Target, acylphosphatase: MLMLRAVVRGRVQGVGFRYFVQRRAESIGLTGWVKNLYSGDVQLEACGSDEQVSALIEELRKGPPMSDVSDVEYSTEPADKSPFLSFDVRF

Starting minibinder: QKKKLSEEEVEKEIRSARLDIVDFIIEAEEIKKNGEKGYKEFKRFFKKFIKKLLKFYKFVPDDKEVSSFIEKIIDIALSIYKEAIKEIKKKQ

Folding the sequences together gives this model.
């Protein structure tokens, strides 16, 4: 099981990005959270299998229709189990 | 002396609230399409959003422009929420 940490840059706030991420993560089977940063970026953490994490990264690169994703900076680390119960939007 | 947000902090919170209401509008449109799917997440987002706005309101009670802005955002969010809930209930 992997812990994904990512920062998404571009036109990614005010376009429904956090909701997009939440819906995709839930559909894939990931737990974690997503929030807006004051920098204009979107930050998230997600926990799941290597395949699940890879799928989410591809969704992040696409983004919702109104977005324009310029960069997805991420890292992964091994995890024994998810510390999260669901996938939540944070403020 | 009361603790108040700095001018910079107020500006950041205003910008954040504008982005949050847009995300909430988009989410409300999606929940109307999907019926009960996402209903819990929609309610959770609404509750957290309102709670954040009320906290912001508490720290800027003396600034009429900012207070009016916060009140308008709360009113818009409440209206959107009530409409979406009614639409979901009609489909039940």
């Amino acid at each position: 099981m992997l812990m994904l940490r990512a920062v998404v840059r571009g036109r990614v706030q005010g376009v429904g990005f956090r909701y997009f991420v939440q819906r995709r993560a839930e559909s894939i089977g990931l737990t974690g959270w997503v929030k807006n940063l004051y920098s204009g970026d979107v930050q998230l953490e997600a926990c799941g299998s290597d395949e699940q994490v890879s799928a989410l990264i591809e969704e992040l690169r696409k983004g919702p229709p109104m977005s324009d994703v310029s960069d997805v900076e991420y890292s992964t680390e091994p995890a024994d189990k998810s510390p999260f119960l669901s996938f939540d939007v944070r403020f | 002396q009361k603790k108040k947000l700095s001018e910079e902090e107020v500006e950041k919170e205003i910008r954040s609230a504008r982005l949050d209401i847009v995300d909430f509008i988009i989410e409300a449109e999606e929940i109307k399409k999907n019926g009960e799917k996402g209903y819990k997440e929609f309610k959770r987002f609404f509750k957290k959003f309102i709670k954040k706005l009320l906290k912001f309101y508490k720290f800027v009670p003396d600034d009429k422009e900012v207070s009016s802005f916060i009140e308008k955002i709360i009113d818009i969010a409440l209206s959107i929420y009530k409409e979406a809930i009614k639409e979901i209930k009609k489909k039940q």

All structures and outcomes here were computed predictions, with no experiment behind them.

## Round 1: L19F

The L19F variant's predicted grip on the target was far looser than that of the starting design, which remained the parent. In the binder's first helix, L19 had rested against target Q13. With phenylalanine there, the binder could not be placed reliably on the target. The swap kept the position hydrophobic, and the old contact did not explain so large a loss.

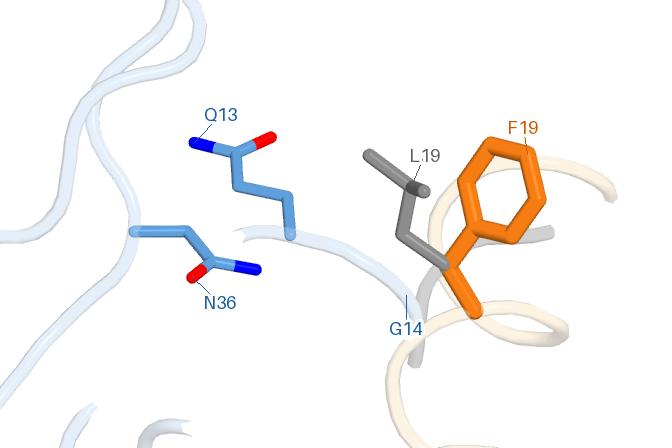
L19F near target Q13, G14 and N36, with the old side chain in gray, the new one in orange and target residues in blue. Each close-up shows one of several predicted models, with close polar atoms joined by dashes; a bond that most other predictions lack is treated as absent in the text.

## Round 2: D20L, V22L, E27Q, E41R

The set D20L, V22L, E27Q and E41R underperformed the parent by a wide margin in predicted binding, yielding no dependable complex. Binder D20 had formed a salt bridge with target R18 and touched F91. Binder V22 had met target G14, E27 had met Y19, and E41, in helix 2, had met Q22 and E26. Losing the salt bridge was a plausible cause, though no substitution was isolated.

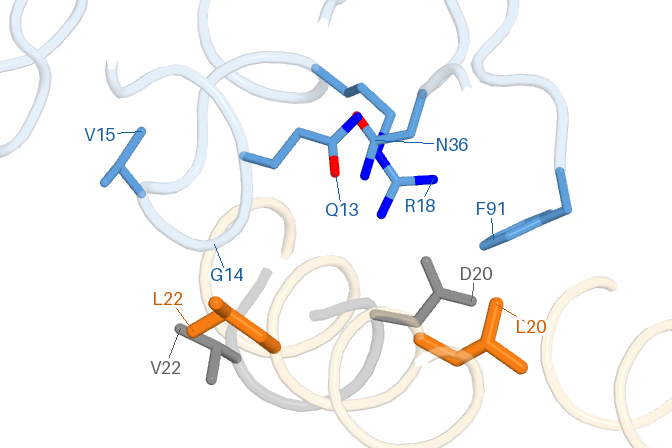
D20L and V22L overlaid on the parent's pose, with target Q13, G14, V15, R18, N36 and F91.

## Round 3: K12L, E30D, N34R, L54K

Under K12L, E30D, N34R and L54K, interaction with the target was predicted to be favored, and this variant became the parent. In helix 1, L12 kept the lysine's contact with target Y38. The shorter D30 still lay against target Y19 and now hydrogen-bonded to it, while the unchanged binder R15 gained a hydrogen bond to the Y38 backbone. Binder N34 had only grazed target R23, and R34 put a like charge near it. Position 54, in helix 2, made no lasting contact either way. The new hydrogen bonds may have outweighed any repulsion, but credit belonged to the whole set.

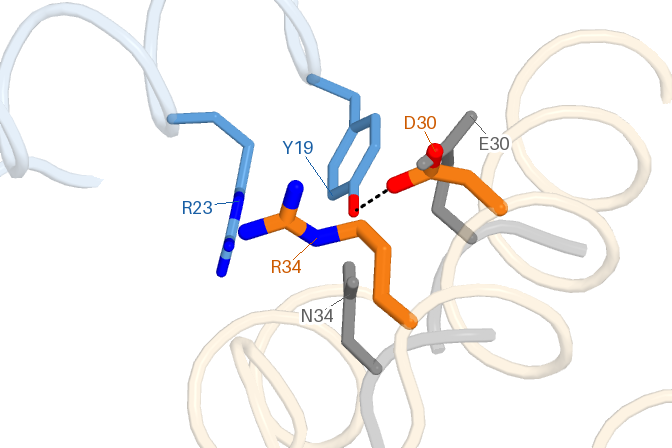
E30D and N34R beside target Y19 and R23.

## Round 4: L12V, E13L, E27W, F49I

Following L12V, E13L, E27W and F49I, the modelled complex was much less stable. Binder V12 and I49 kept their predecessors' contacts with target Y38 and F91, respectively. Binder W27 reached target V89 as well as Y19, and R34 settled against target R23. Leucine at 13, however, could not make the glutamate's hydrogen bond to Y38 and scarcely reached it. That loss, or the smaller side chains at 12 and 49, may have cost more than the added packing returned.

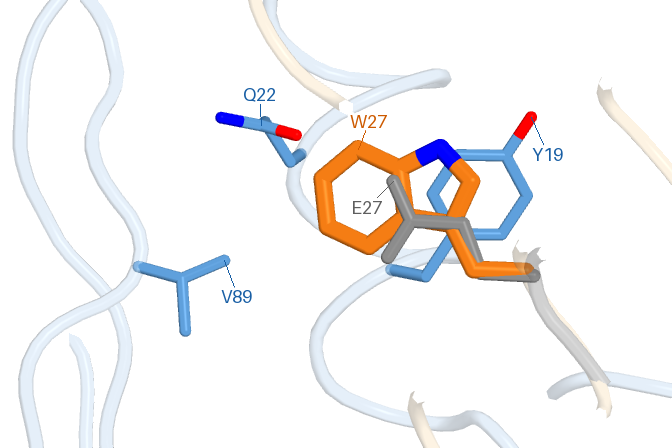
E27W with target Y19, Q22 and V89.

## Round 5: D20P, D23L, E27A, K52E

With D20P, D23L, E27A and K52E, predicted affinity worsened sharply, and no trustworthy binding mode emerged. Binder D20 and D23, a turn apart in helix 1, had both paired with target R18, and D23 had also hydrogen-bonded to the backbone of V15 and G16. Binder E27 and K52 had leaned on target Y19 and F91. Removing both aspartates probably left R18 without a partner, and proline may also have distorted the helix.

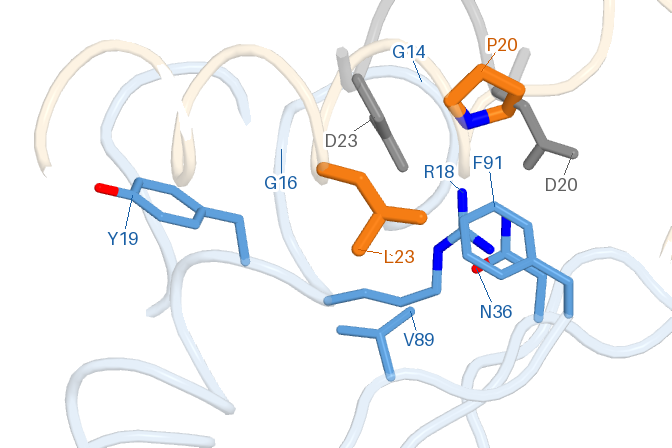
D23L and D20P overlaid on the parent's pose, with target residues including G14, G16, R18 and F91.

## Round 6: F42L

Introducing F42L gave looser predicted binding. Neither side chain at this helix 2 position touched the target consistently, yet the neighboring E41 lost its packing against target Q22 and E26. Meanwhile, binder I31 and R34 gained contacts with target Y19 and R23. The phenylalanine may have helped position helix 2 from within the binder.

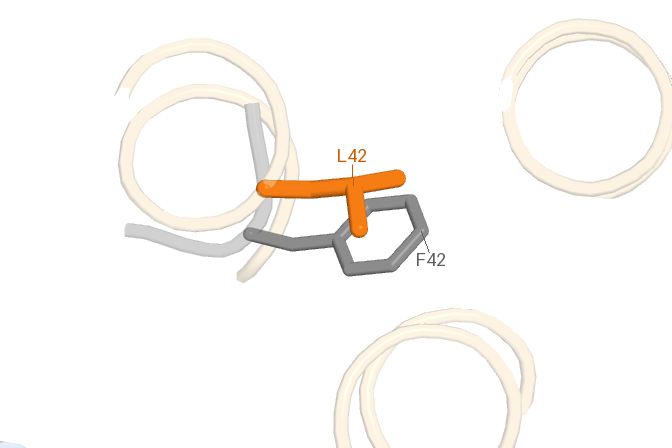
F42L, with no target residue near enough to draw.

## Round 7: R15K

The R15K variant's computed hold on the target was far weaker than the parent's. In helix 1, R15 had hydrogen-bonded to the backbone of target Y38, whereas lysine only brushed that residue. Since the positive charge was retained, the loss suggested that arginine's longer reach and broad hydrogen-bonding group mattered here.

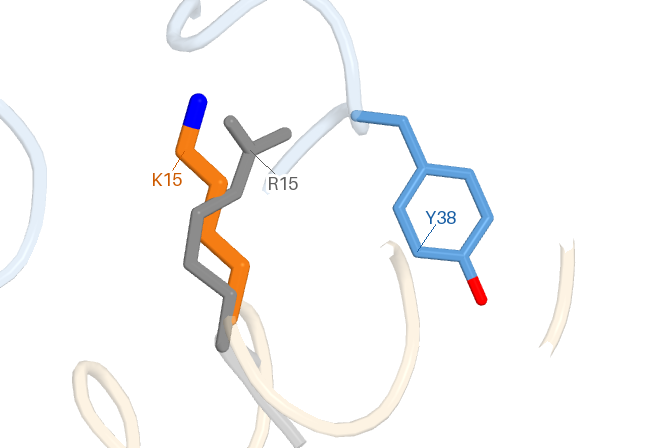
R15K beside target Y38.

## Round 8: E13N, D20F, E41D, F45M

The set E13N, D20F, E41D and F45M fell far short of the parent in predicted binding, leaving the binder's placement uncertain. It altered residues across the interface: binder E13 had bonded to target Y38, D20 had paired with R18, E41 had sat near Q22 and E26, and F45 had covered V89 and F91. Phenylalanine at 20 could not supply a salt bridge, one of several possible reasons for the drop.

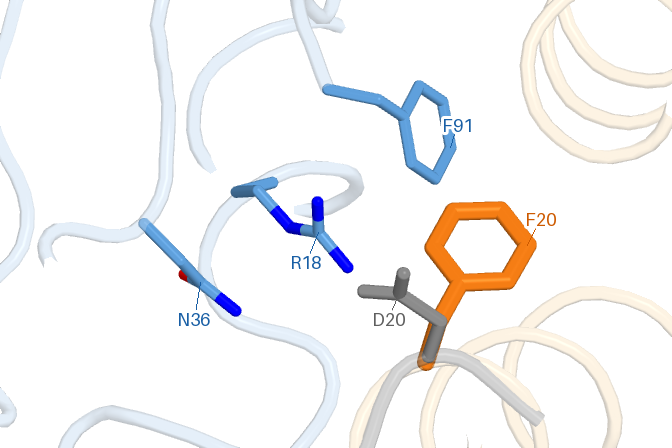
D20F overlaid on the parent's pose, with target R18, N36 and F91.

## Round 9: D23E

Under D23E, the modelled interaction was strongly disfavored. Glutamate preserved the salt bridge to target R18, but its backbone hydrogen bonding moved from target V15 and G16 to G14. Binder V22 also lost contact with G14, and I26 with G16. The extra methylene apparently kept helix 1 from sitting snugly against this glycine-rich target loop, so charge alone was not enough.

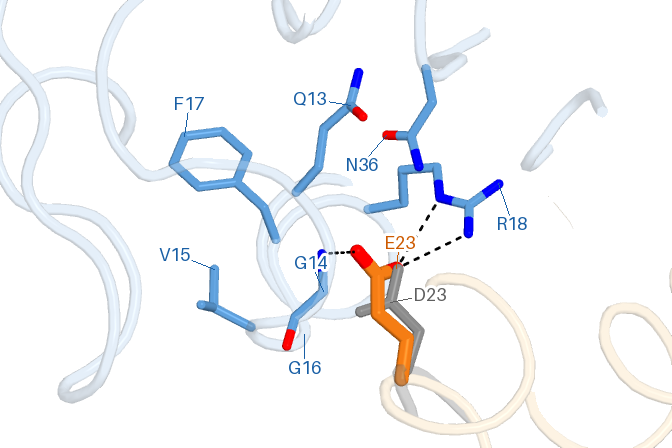
D23E with target residues Q13 through R18 and N36.

## Round 10: V22A

Following V22A, the complex was predicted to be more stable, and the substitution was carried forward. Alanine still touched target G14, and farther along helix 1, R34 gained packing against target R23. Because glycine has no side chain, a small residue opposite it may have let the helix sit more comfortably against the loop's backbone.

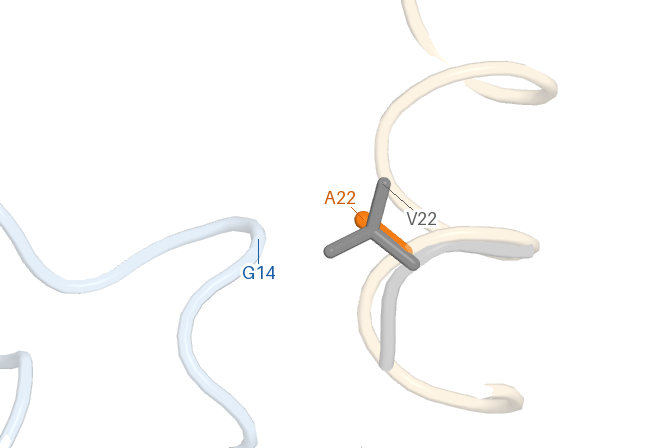
V22A beside target G14.

## Round 11: D23I, F45I

With D23I and F45I, computed affinity worsened greatly, and the model found no convincing arrangement. In the parent, binder D23 had bonded to the backbone of target G14, V15 and G16 and paired with R18, while F45 in helix 2 had rested on target R18, V89 and F91. Isoleucine offered neither a carboxylate nor a flat aromatic face, and either loss could have contributed.

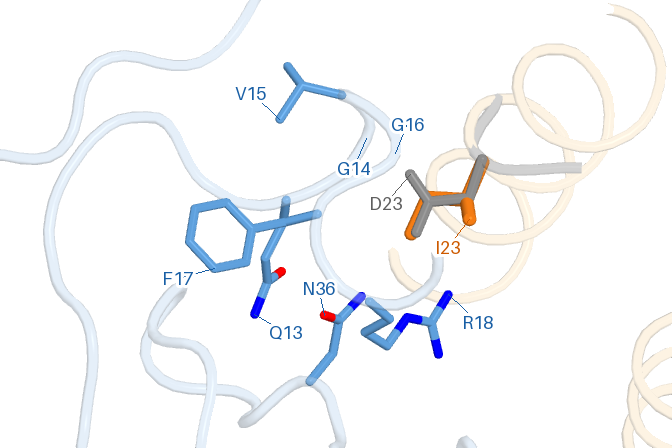
D23I overlaid on the parent's pose, with target Q13 through R18 and N36.

## Round 12: R15E, L19A, R34L, K52E

Introducing R15E, L19A, R34L and K52E gave much looser predicted binding and no well-defined complex. Binder R15 had only skimmed target Y38 and G40 in this parent. However, L19 had covered target Q13 and G14, R34 had bonded to Y19 and touched R23, and K52 had lain against F91. Reduced packing, the lost hydrogen bond and a large shift toward negative charge were all possible causes.

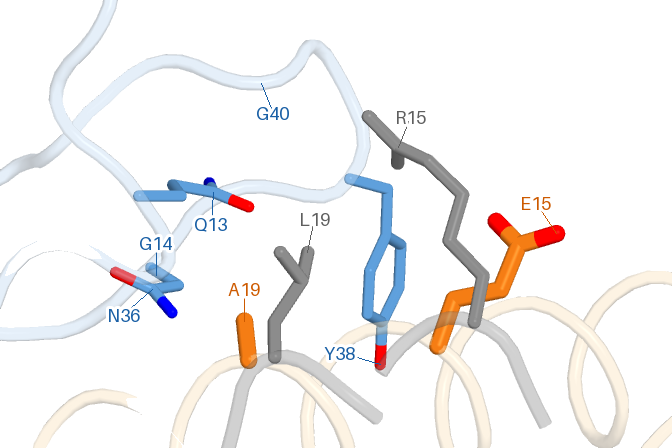
L19A and R15E with target Q13, G14, N36, Y38 and G40.

## Round 13: E71L

The E71L variant's predicted grip was tighter than before, and it became the parent. Position 71, in helix 3, made no sustained target contact with either residue, and the salt bridge from binder R44 to target D88 disappeared. The contacts therefore did not explain the gain. Leucine may have stabilized the binder's own fold.

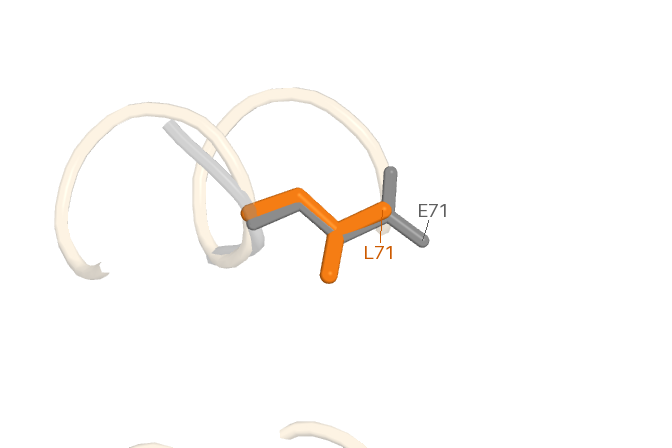
E71L, with no target residue within drawing range.

## Round 14: L19F, E27M

The pair L19F and E27M outperformed the parent in predicted binding, and both were kept. Binder F19 lay against target Q13 and G14, as leucine had, and M27 took over the contact with target Y19. The salt bridge between binder R44 and target D88 returned. Flexible, uncharged methionine plausibly suited the tyrosine ring better than glutamate did. L19F alone had fared very poorly in round 1, so its effect seemed to depend on M27 or on the substitutions adopted in between.

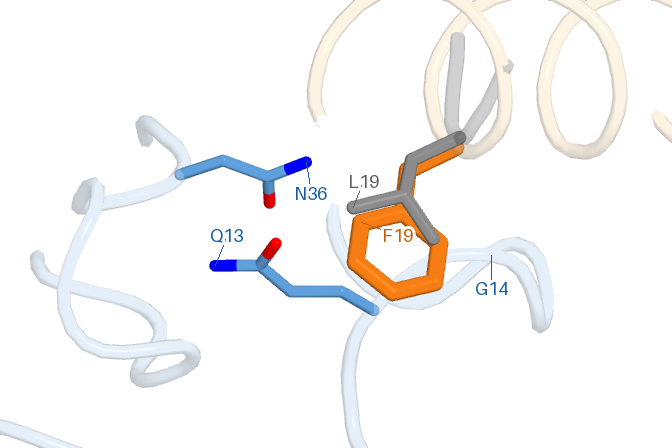
L19F with target Q13, G14 and N36.

## Round 15: K37S

Under K37S, the computed interaction was essentially unaffected, and the parent was retained. Neither lysine nor serine at this helix 2 position engaged the target consistently, which fitted the neutral result.

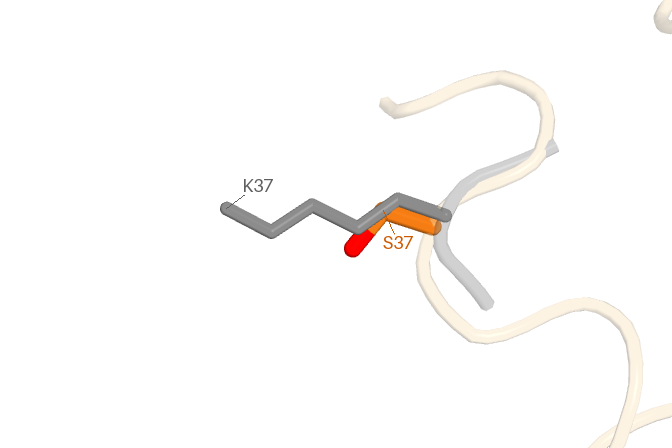
K37S, with no target residue close enough to show.

## Round 16: D20L

Following D20L, the modelled complex was far less stable, with no reliable docking geometry. This round isolated a substitution from round 2, though in a later parent. Leucine might have replaced the aspartate's packing on target F91, but it could not pair with R18. Together with the poor variants carrying proline or phenylalanine here, this pointed to a need for the salt bridge.

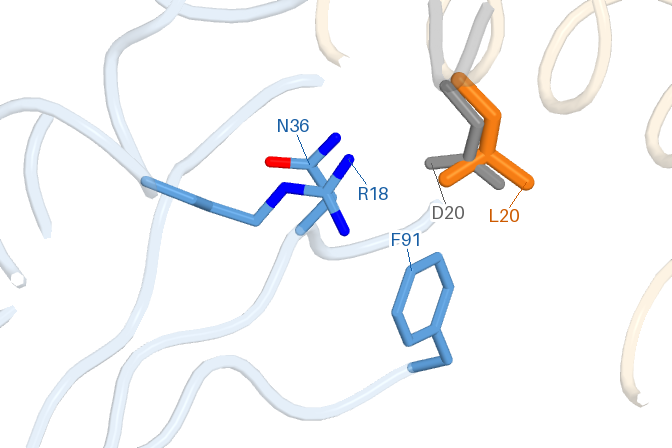
D20L overlaid on the parent's pose, with target R18, N36 and F91.

## Round 17: R15I, D23K, I26T, F49R

With R15I, D23K, I26T and F49R, expected affinity worsened severely, and the binder had no credible placement. Binder R15 had bonded to the target Y38 backbone, I26 had covered V15 and G16, and F49 had met F91. Lysine at 23 put a positive charge where aspartate had engaged target R18 and the loop backbone. That reversal was a likely contributor, although it could not be separated from the other changes.

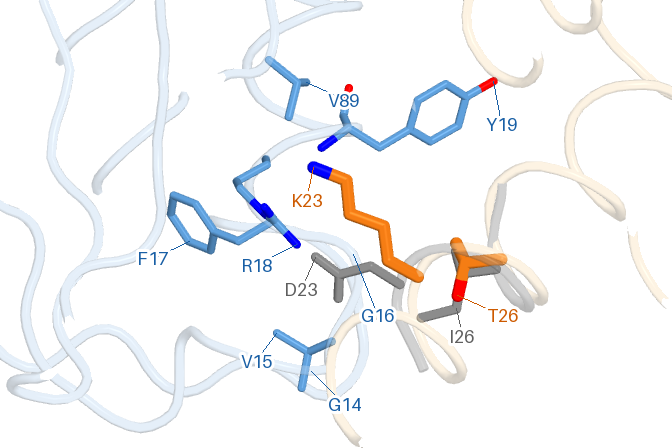
D23K and I26T overlaid on the parent's pose, with target G14 through Y19 and V89.

## Round 18: S67Q

Introducing S67Q left predicted binding about steady, and it was not adopted. This helix 3 position had no persistent target contact before or after, so the longer polar side chain apparently had little to add.

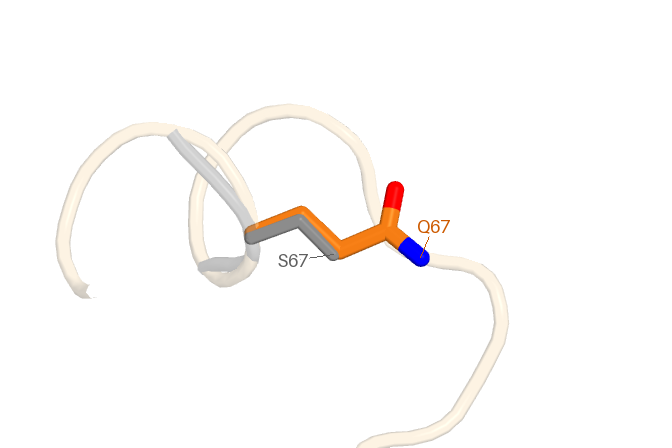
S67Q, with no target residue near enough to appear.

## Round 19: E41P

The E41P variant's predicted grip was about as tight as before, and the parent stood. In helix 2, E41 had touched target Q22 while sitting near the like-charged E26. Proline made only glancing contact with Q22. Relief of repulsion may have offset the lost packing and any strain on the helix.

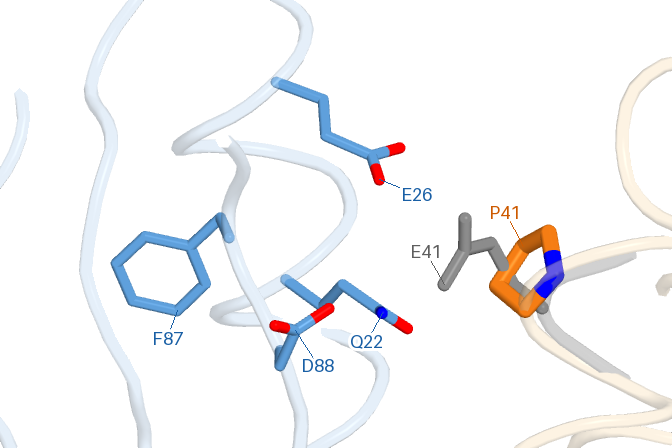
E41P with target Q22, E26, F87 and D88.

## The resulting design

The best design came from round 14 and carried K12L, L19F, V22A, E27M, E30D, N34R, L54K and E71L. Its interface was modelled with confidence, and its predicted binding was far better than the starting design's.

Final sequence: QKKKLSEEEVELEIRSARFDIADFIIMAEDIKKRGEKGYKEFKRFFKKFIKKLKKFYKFVPDDKEVSSFILKIIDIALSIYKEAIKEIKKKQ

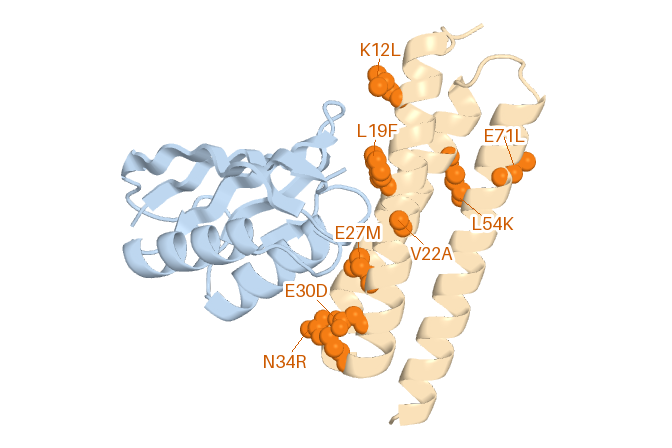
The final complex, with the target in pale blue, the binder in pale orange and side chains changed from the start as orange spheres.

## What the target wants from a binder

The predictions favored aspartates at binder positions 20 and 23, both paired with target R18, with D23 also bonding to the backbone of G14 through G16. Around that loop they favored a small alanine at 22 and hydrophobic packing from 19 and 26, although phenylalanine at 19 depended on context. Near target Y38, arginine at binder 15 was preferred to lysine, alongside L12 and a hydrogen-bonding E13.

Other preferences were less certain, because they were never tested singly. The best model surrounded target Y19 with binder M27, D30 and R34, and D30 also formed a salt bridge with target R23. From helix 2, aromatic F45 and F49 joined K48 and K52 around target F91, while K48 bonded to the V89 backbone and R44 paired with D88. Away from the interface, single substitutions supported phenylalanine at binder 42 and leucine at 71.

Binder positions 37, 41 and 67 tolerated the single substitutions tried. The predictions argued against removing either central aspartate, lengthening D23, or assuming that a side chain of the same charge could make the same hydrogen bonds.